The surface addressed here set a mixed chemical problem. Aromatic and nonpolar side chains (Trp9, Pro20, Phe23, Phe24, Tyr57 and Trp68) offered greasy ground to cover, but they were interleaved with arginines (Arg4, Arg16, Arg21 and Arg61) and acids (Asp11, Asp19, Asp27, Glu63 and Glu65). A binder had to bury the first group while placing opposite charges beside the second.

The target was the transcriptional regulator WhiB from Nonomuraea, possibly one domain of it. WhiB-family proteins are actinobacterial regulators that typically carry an iron-sulfur cluster. All structures and binding effects described below were computed, not measured.

Target sequence: MPERITSDWTDRAACRDADPRLFFPADGEREGQRKWREVKAKRVCGPCQVQADCLEYALARNEREGVWGGLNPVQRAREADRRAALPPPPKPALVVEKTCTRCGVVQPVAAFTKDAKQRDGLNPWCRGCTIEASKRRRAAEQAVA

The starting binder was a 66-residue helical minibinder. Its helix 4 supplied most of the interface: Ile53 sat among target Trp9, Thr10, Ala13 and Cys15, Met56 covered target Phe23, Phe24 and Trp68, and Leu57 lay against target Tyr57 and Trp68. Helix 3 added Phe42, resting on target Pro20 and Arg21, and Glu46, paired with target Arg21.

Starting binder sequence: NVREEFEEMIRAAAAAQGYSEEEAAEFLRELKSKSSPTDLVFELGEKLNMNAIEIMLLYSLYRRIQ

A model of the two together, with the target as the first chain:
């Protein structure tokens, strides 16, 4: 059977029991009616525990109508502009240091060789410990690339 | 594809309520055969026992097809 287009957040939306017409303009809606409807819609969205997920959905799809995540179309356009002006979020490389599991010394991530098999992509031992182990076996110095 | 998402949502909701594929196809034909007013989409969503957020998603897709 086809999957629903919704995700886990739609099951928790505060608007589930609300009149869906509250969130979308009726044909021929006048400005005063729109403002009042939007106030009522935003009151429903205010306590919504998935408000952020709803907003992200609407932004990702470029929804041009209706109240989503507590924002009307003008407010969502402003939010999209705001996000486009921000620098990209920092990557998980905010971790700039790592503890060597062999010697226990905290060192910059640069002190660890890359190892794609690891969850963080880094050897759990620092280069110093890796070199020490290789002196006992010969060959670790060639693993630095 | 917006149209495929819309039709799939209707068929899934219809199936969940026990409607046949032929009945779901008829719901879709009715929406195509007239200048469907906004209320027709909301009424169909309620008939298919969709909750308000599901109806909002359905309506959003409908507007994008138009």
């Amino acid at each position: 059977m086809p999957e629903r287009i919704t995700s886990d957040w739609t099951d928790r939306a505060a608007c589930r029991d609300a009149d869906p017409r509250l969130f979308f303009p009726a044909d021929g809606e006048r400005e005063g009616q729109r403002k009042w409807r939007e106030v009522k819609a935003k009151r429903v969205c205010g306590p919504c525990q998935v408000q952020a997920d709803c907003l992200e959905y609407a932004l990702a799809r470029n929804e041009r109508e209706g109240v989503w995540g507590g924002l009307n179309p003008v407010q969502r356009a402003r939010e999209a502009d705001r996000r486009a002006a921000l620098p990209p979020p920092p990557k998980p490389a905010l971790v700039v240091e790592k503890t060597c599991t062999r010697c226990g010394v905290v060192q910059p991530v640069a002190a660890f060789t890359k190892d794609a098999k690891q969850r963080d992509g880094l050897n759990p031992w620092c280069r110093g410990c890796t070199i020490e182990a290789s002196k006992r076996r010969r060959a670790a110095e060639q693993a630095v690339a | 594809n917006v149209r495929e998402e819309f039709e799939e949502m209707i068929r899934a909701a219809a199936a969940a309520q026990g409607y046949s594929e032929e009945e779901a196809a008829e719901f879709l034909r009715e929406l195509k055969s007239k200048s469907s007013p906004t209320d027709l989409v909301f009424e169909l969503g309620e008939k298919l026992n969709m909750n308000a957020i599901e109806i909002m998603l359905l309506y959003s897709l409908y507007r994008r097809i138009q």

Each mutant was compared with the best design so far, called the template.

## Mutant 1: Thr38Lys and Asn51Pro

With the substitutions Thr38Lys and Asn51Pro applied, contact with the target was predicted to strengthen, and this mutant became the template. Thr38, in helix 3, had only grazed target Asp27. Lys38 instead formed a side-chain hydrogen bond to the backbone of target Pro25 and a salt bridge with target Glu65. In the loop before helix 4, Pro51 kept the contact with target Arg16 that Asn51 had made. A positive charge plausibly suited this acidic edge, although the two substitutions were not separated.

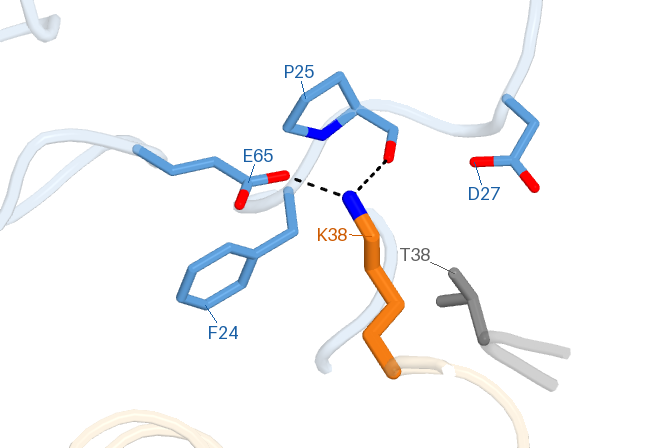
Thr38Lys, with the old side chain in gray, the new one in orange and target Phe24, Pro25, Asp27 and Glu65 in blue. Each close-up shows one of several predicted models, with close polar atoms joined by dashes; only those that persist from model to model count as bonds in the text.

## Mutant 2: Phe42Ile and Arg63Lys

Relative to the template, Phe42Ile and Arg63Lys together were predicted to make the interaction neither stronger nor weaker, so the template stayed. Phe42, in helix 3, had rested on target Arg21 and Phe24; Ile42 rested on target Pro20 and Arg21. Near the end of helix 4, Lys63 preserved Arg63's salt bridge with target Glu63. The likely reason for the even result was that each replacement kept its predecessor's character, nonpolar at 42 and positive at 63.

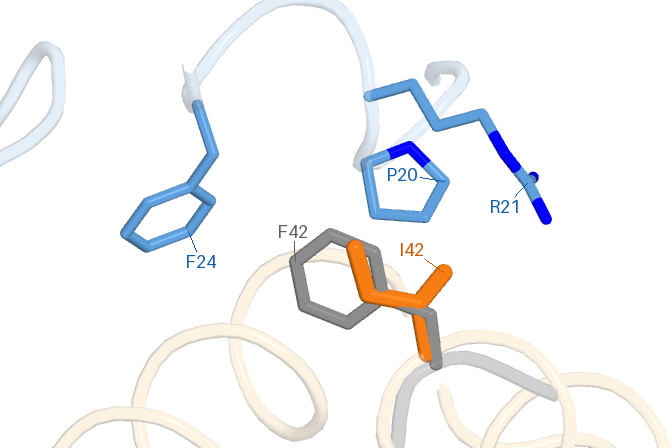
Phe42Ile beside target Pro20, Arg21 and Phe24.

## Mutant 3: Phe42Trp and Arg64Tyr

Against the target, Phe42Trp and Arg64Tyr made for a binder predicted to be about unchanged, and the template was kept. Trp42 lay on target Pro20 and Phe24, giving up Arg21. In helix 4, Arg64 had sat against target Arg61 despite their matching charges; Tyr64 kept that contact without the like charge. Elsewhere, Lys38 lost its hydrogen bond to target Pro25, and Ala52 lost a backbone hydrogen bond with target Arg16. These gains and losses may have offset one another.

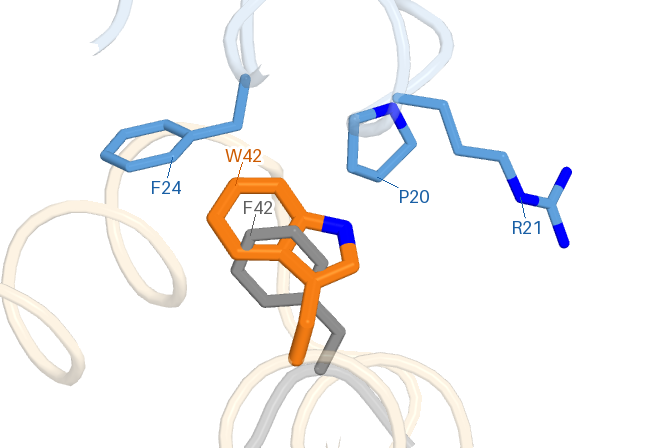
Phe42Trp beside target Pro20, Arg21 and Phe24.

## Mutant 4: Lys38Val and Ile53Tyr

For Lys38Val with Ile53Tyr, predicted affinity was flagged as down, and the template was retained. Lys38 had held target Pro25 and Glu65, while Ile53, near the start of helix 4, had nestled among target Trp9, Thr10, Ala13 and Cys15. Neither new side chain could be placed reliably, so its contacts could not be read. Valine cannot carry lysine's charge, and tyrosine is larger and more polar than isoleucine; either change could have contributed.

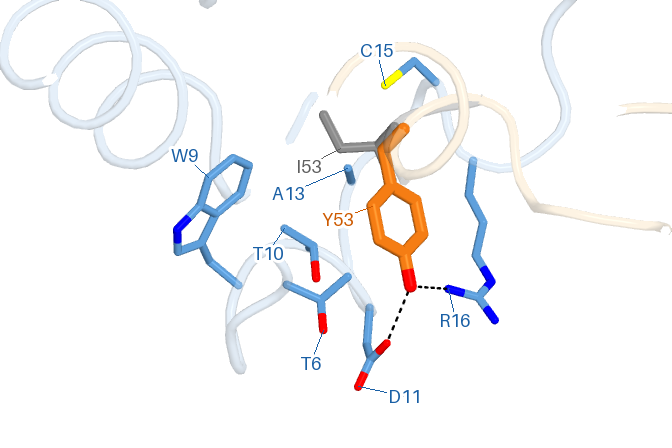
Ile53Tyr beside target Thr6, Trp9, Thr10, Asp11, Ala13, Cys15 and Arg16.

## Mutant 5: Glu46Ser and Ile53Val

Predicted affinity following Glu46Ser and Ile53Val, with the template as reference, was roughly maintained, and the template did not change. Glu46, in helix 3, had paired with target Arg21 but also sat near the like-charged target Asp19. Ser46 made no lasting contact with either. Val53 touched the same four target residues as Ile53. Losing an attraction and a repulsion together at position 46 may have left little net effect.

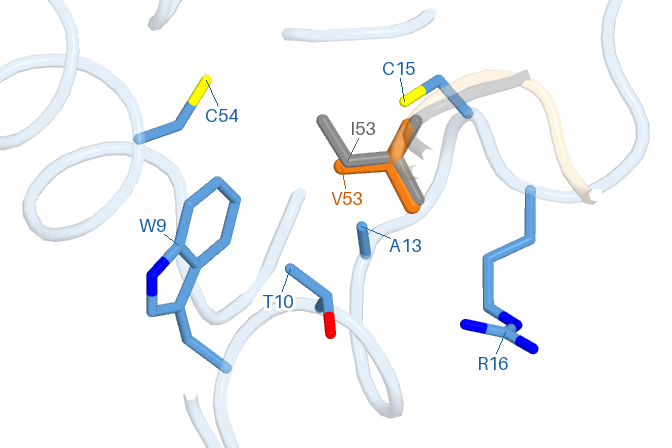
Ile53Val beside target Trp9, Thr10, Ala13, Cys15, Arg16 and Cys54.

## Mutant 6: Ala12Glu

The single substitution Ala12Glu, set against the template, was predicted to be about equivalent, and it was not carried forward. Position 12 lies in helix 1. Neither the small alanine nor the charged glutamate made a lasting contact with the target, which probably accounts for the absence of a clear effect.

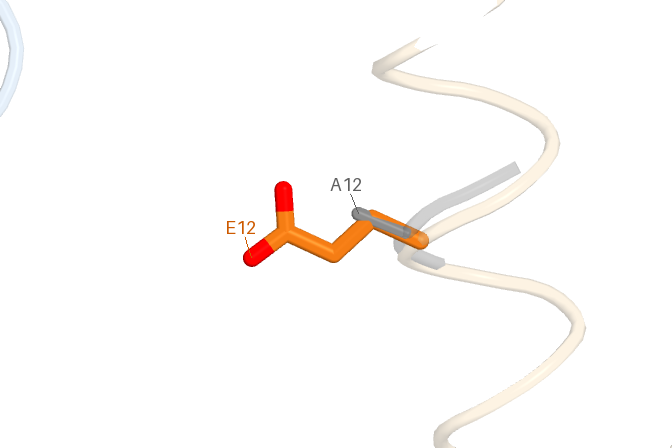
Ala12Glu, with no target residue close enough to be drawn.

## Mutant 7: Pro51Tyr and Ile53Phe

With Pro51Tyr and Ile53Phe applied, contact with the target was predicted to weaken, and the template remained. Tyr51 still rested on target Arg16 and added a hydrogen bond to it. Phe53 kept target Trp9 and Thr10 and reached Tyr57 and Trp68, but left Ala13 and Cys15. Salt bridges from Lys38 to target Glu65 and from Glu54 to target Arg16 also disappeared, while Arg64 gained one with target Glu63. Phenylalanine's bulk may have suited the site beside Ala13 poorly, but the pairing left this unproven.

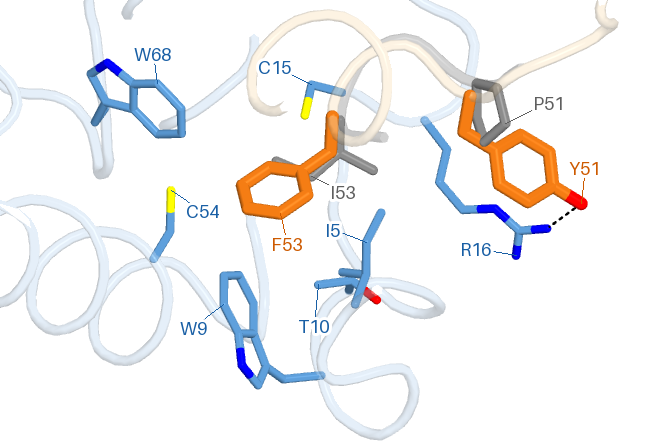
Ile53Phe and Pro51Tyr beside target Ile5, Trp9, Thr10, Cys15, Arg16, Cys54 and Trp68.

## Mutant 8: Met56Val and Arg63His

Relative to the template, Met56Val and Arg63His were predicted to make the interaction weaker, and neither was adopted. In the middle of helix 4, the shorter Val56 still met target Phe23, Phe24 and Trp68, as Met56 had. His63, by contrast, lost the salt bridge that Arg63 had made with target Glu63. Histidine is mostly uncharged near neutral pH, which offers one possible reason, though a poorer fit by valine could not be excluded.

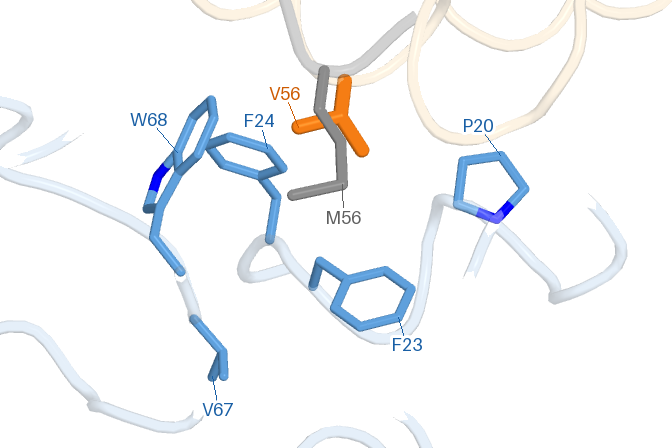
Met56Val beside target Pro20, Phe23, Phe24, Val67 and Trp68.

## Mutant 9: Glu5Pro and Ile53Thr

Against the target, Glu5Pro and Ile53Thr made for a worse binder by prediction, so the template stood. In helix 1, Glu5 had come only marginally close to target Arg61; Pro5 lay on target Ile5 instead. Thr53 kept target Thr10 and Ala13 and gained a side-chain hydrogen bond to the backbone of target Arg16, but no longer touched Trp9 or Cys15. Threonine's smaller nonpolar surface may have been a cost here, with any effect of proline in helix 1 left unresolved.

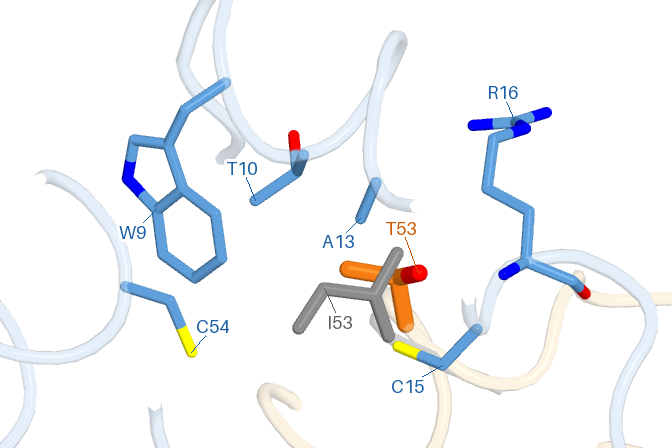
Ile53Thr beside target Trp9, Thr10, Ala13, Cys15, Arg16 and Cys54.

## Mutant 10: Lys38Gln and Ala52Leu

For Lys38Gln with Ala52Leu, the predicted affinity flag read down, and the template was left in place. Gln38 kept the hydrogen bond to the backbone of target Pro25 but, being neutral, lost the salt bridge with Glu65. At the start of helix 4, Ala52 had touched target Pro20 and made a backbone hydrogen bond with target Arg16. Leu52 spread over Cys15, Arg16, Ala18, Asp19, Pro20 and Phe23, yet that backbone bond was gone. The added coverage evidently did not compensate for the combined losses.

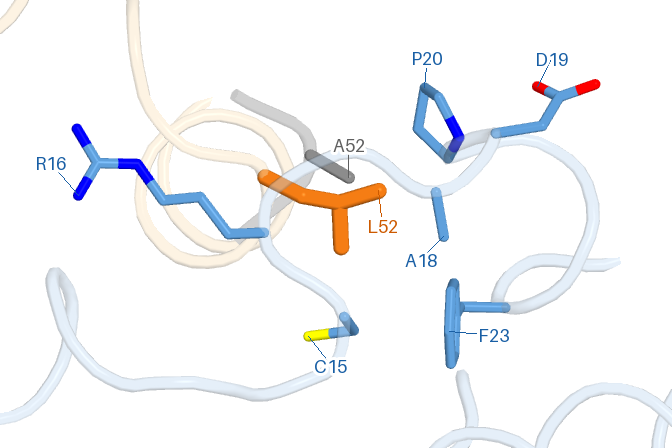
Ala52Leu beside target Cys15, Arg16, Ala18, Asp19, Pro20 and Phe23.

## Mutant 11: Ala52Gly and Leu61Phe

Predicted affinity following Ala52Gly and Leu61Phe was about the same as the template's, and the template was unchanged. Gly52 gave up the contact with target Pro20 but kept the backbone hydrogen bond with target Arg16. Late in helix 4, Leu61 had scarcely approached target Tyr57, whereas Phe61 lay on target Ile5 and Arg61. The new aromatic contact may have balanced the loss at position 52, or both effects may have been small.

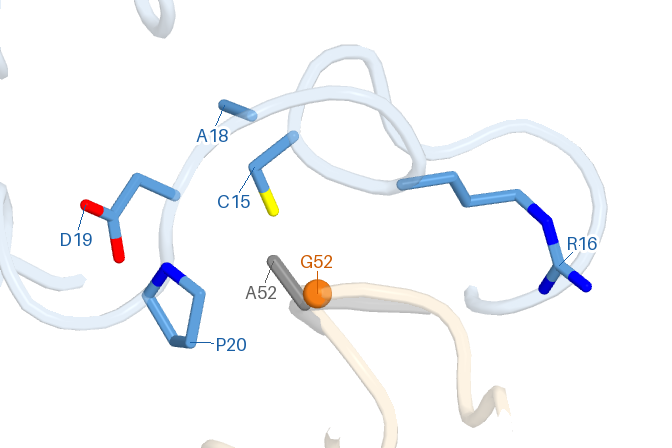
Ala52Gly beside target Cys15, Arg16, Ala18, Asp19 and Pro20.

## Mutant 12: Ile53Ala and Ser60Phe

Set against the template, Ile53Ala with Ser60Phe was predicted to be worse, and it was not carried forward. Ala53 retained only target Thr10 of the four residues Ile53 had touched. In helix 4, Ser60 had hydrogen-bonded to target Glu63 and rested on Trp68; Phe60 lost the hydrogen bond but covered Arg61, Glu63 and Trp68. The salt bridge from Glu54 to target Arg16 also vanished. Alanine was probably too small to fill the space left by isoleucine, although Phe60 could have contributed.

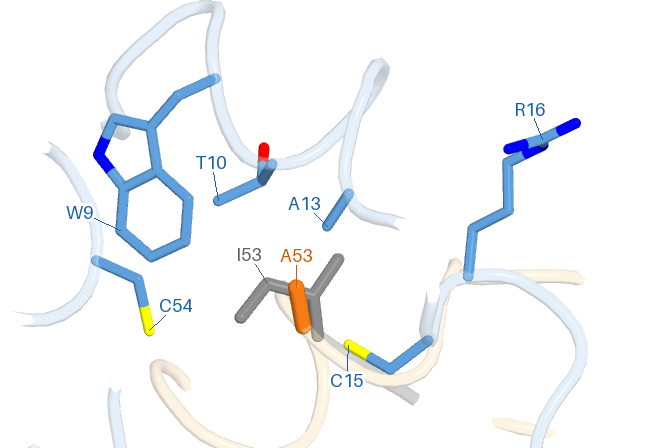
Ile53Ala beside target Trp9, Thr10, Ala13, Cys15, Arg16 and Cys54.

## Mutant 13: Leu57Ile and Ser60Met

With Leu57Ile and Ser60Met applied, contact with the target was predicted to strengthen, and the pair entered the template. In helix 4, Ile57 met target Trp9, Tyr57 and Trp68, just as Leu57 had. Met60 gave up Ser60's hydrogen bond to target Glu63 but lay across Tyr57, Arg61, Glu63 and Trp68. Arg64 gained a salt bridge with target Glu63, while Lys38 and Glu54 lost theirs with Glu65 and Arg16. Methionine's longer nonpolar chain probably suited the aromatic surroundings, but the share of each substitution was unknown.

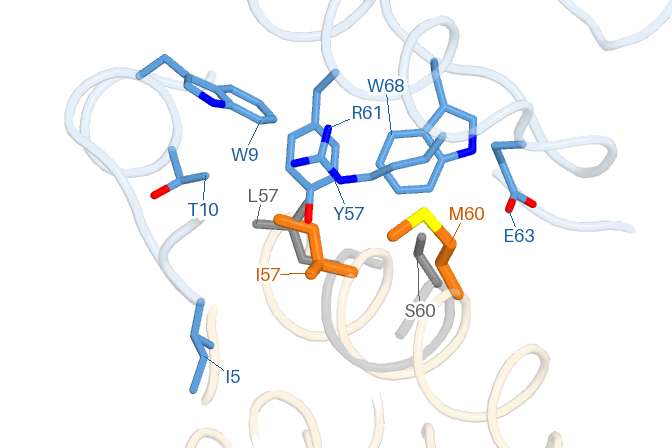
Leu57Ile and Ser60Met beside target Ile5, Trp9, Thr10, Tyr57, Arg61, Glu63 and Trp68.

## Mutant 14: Ala52Ile and Ile53Met

Relative to the template, Ala52Ile and Ile53Met were predicted to make the interaction weaker, and the template was kept. Ile52 touched target Cys15, Arg16, Ala18, Pro20 and Phe23 but lost the backbone hydrogen bond with Arg16. Met53 kept all four of Ile53's contacts and added Cys54 and Trp68. Pro51 came away from target Arg16, and Ile57 from Trp9. As with Leu52, a large nonpolar side chain at position 52 coincided with loss of the backbone bond, which may have mattered more than the added coverage.

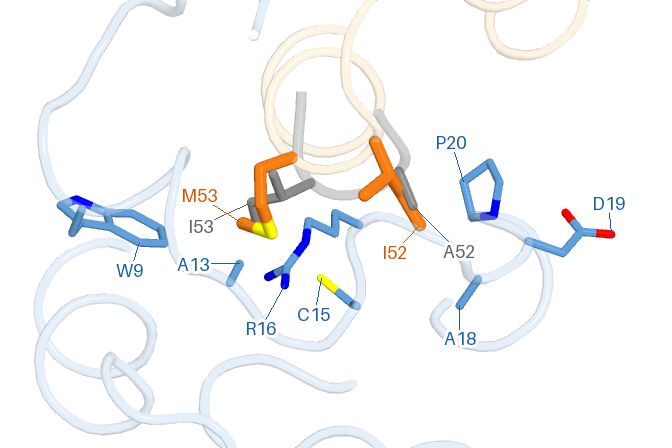
Ile53Met and Ala52Ile beside target Trp9, Ala13, Cys15, Arg16, Ala18, Asp19 and Pro20.

## Mutant 15: Leu40Ala

Against the target, the single substitution Leu40Ala made for a better binder by prediction, and it joined the template. Position 40 is in helix 3, and neither leucine nor alanine made a lasting contact with the target. The only recorded change was a loss, that of Ile57 from target Trp9. The contacts therefore did not explain the improvement; an indirect effect within the binder was possible but not shown.

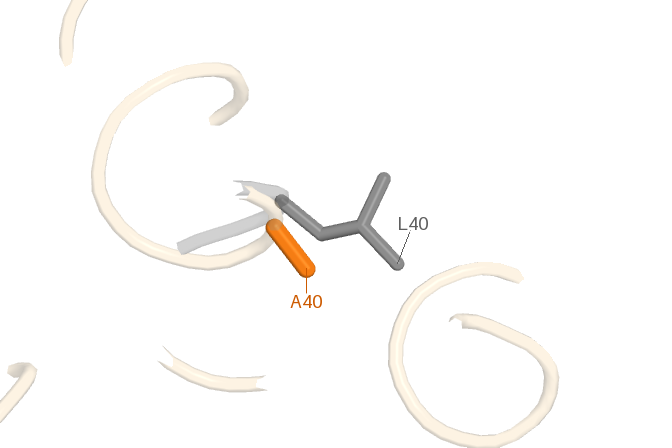
Leu40Ala, with no target residue close enough to be drawn.

## Mutant 16: Glu46Tyr and Ala52Asn

For Glu46Tyr with Ala52Asn, the predicted affinity flag read up, and the mutant became the template. Tyr46 replaced Glu46's salt bridge with target Arg21 and its like-charge proximity to Asp19 with a hydrogen bond to Asp19 and contact with Pro20. Asn52 kept the backbone hydrogen bond with target Arg16, added a side-chain hydrogen bond to the backbone of Cys15, and touched Cys15, Arg16, Ala18, Pro20 and Phe23. Binder Asp39 and Glu43 both newly paired with target Arg21. Exchanging a repelled acid for a neutral, polar aromatic plausibly helped, but the contribution of Asn52 was not isolated.

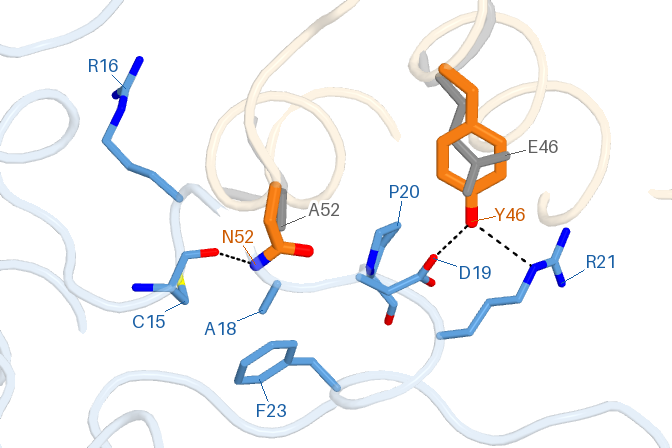
Ala52Asn and Glu46Tyr beside target Cys15, Arg16, Ala18, Asp19, Pro20, Arg21 and Phe23.

## Mutant 17: Leu61Phe and Arg64Met

Predicted affinity following Leu61Phe and Arg64Met was about level with the template's, and the template was retained. Phe61 rested on target Ile5, where Leu61 had only skimmed Arg61. Met64 lost Arg64's hydrogen bonds to the backbone of target Arg61 and Asn62 and its salt bridge with Glu63, leaving a marginal approach to Arg61. Ile57 regained target Trp9. New nonpolar contact may have offset the lost polar ones.

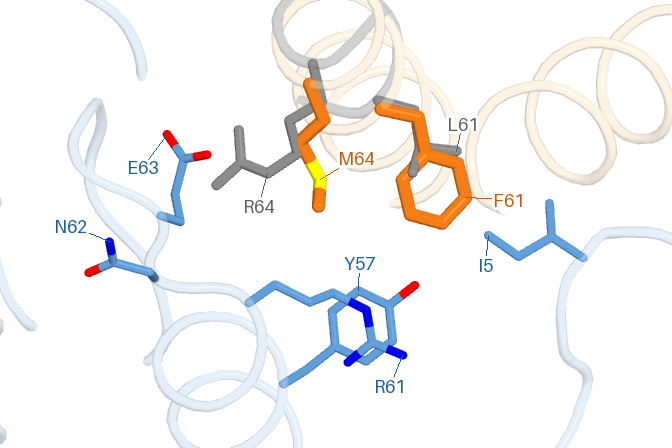
Arg64Met and Leu61Phe beside target Ile5, Tyr57, Arg61, Asn62 and Glu63.

## Best design

The best design overall was the template set by Glu46Tyr and Ala52Asn, which also carried Thr38Lys, Leu40Ala, Asn51Pro, Leu57Ile and Ser60Met. It was predicted to bind far better than the starting binder.

Final binder sequence: NVREEFEEMIRAAAAAQGYSEEEAAEFLRELKSKSSPKDAVFELGYKLNMPNIEIMILYMLYRRIQ

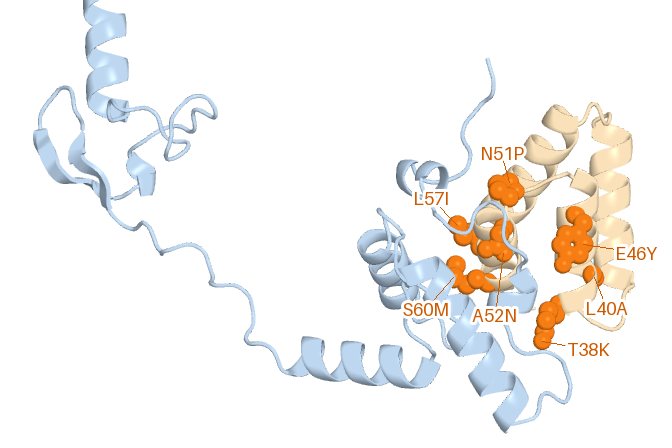
The whole final complex, with the target in pale blue, the binder in pale orange and the side chains that differ from the start as orange spheres.

## What this target wanted from a binder

The predictions favored a nonpolar core on helix 4, flanked by well-placed charges. At position 53, they favored a mid-sized branched aliphatic: isoleucine was kept and valine was tolerated, whereas alanine, threonine, methionine, phenylalanine and tyrosine all appeared in weaker mutants, each alongside another substitution. Methionine at 56 and 60 and isoleucine at 57 covered the target's aromatic residues in the best design.

Position 52 appeared to need a residue compatible with the backbone hydrogen bond to target Arg16. Asparagine, alanine and glycine kept it; leucine and isoleucine lost it, and both occurred in weaker pairs despite touching more of the target. Extra contact alone was thus a poor guide.

Among charged positions, lysine at 38 suited the edge formed by target Pro25, Asp27 and Glu65, while its neutral replacements fell in weaker pairs. Arginine or lysine at 63 could pair with target Glu63. Asp39 and Glu43 answered target Arg21, leaving position 46 free for tyrosine beside Asp19. Position 42 accepted phenylalanine, isoleucine or tryptophan, and position 64 tolerated loss of its charge, at least in the pairs tried.

The predictions advised against oversized, undersized or more polar side chains at 53, bulky aliphatics at 52, and an uncharged residue at 38. Because most substitutions came in pairs, these remained tendencies rather than isolated effects. Leu40Ala, tested alone, was a reminder that a position without target contact could still matter.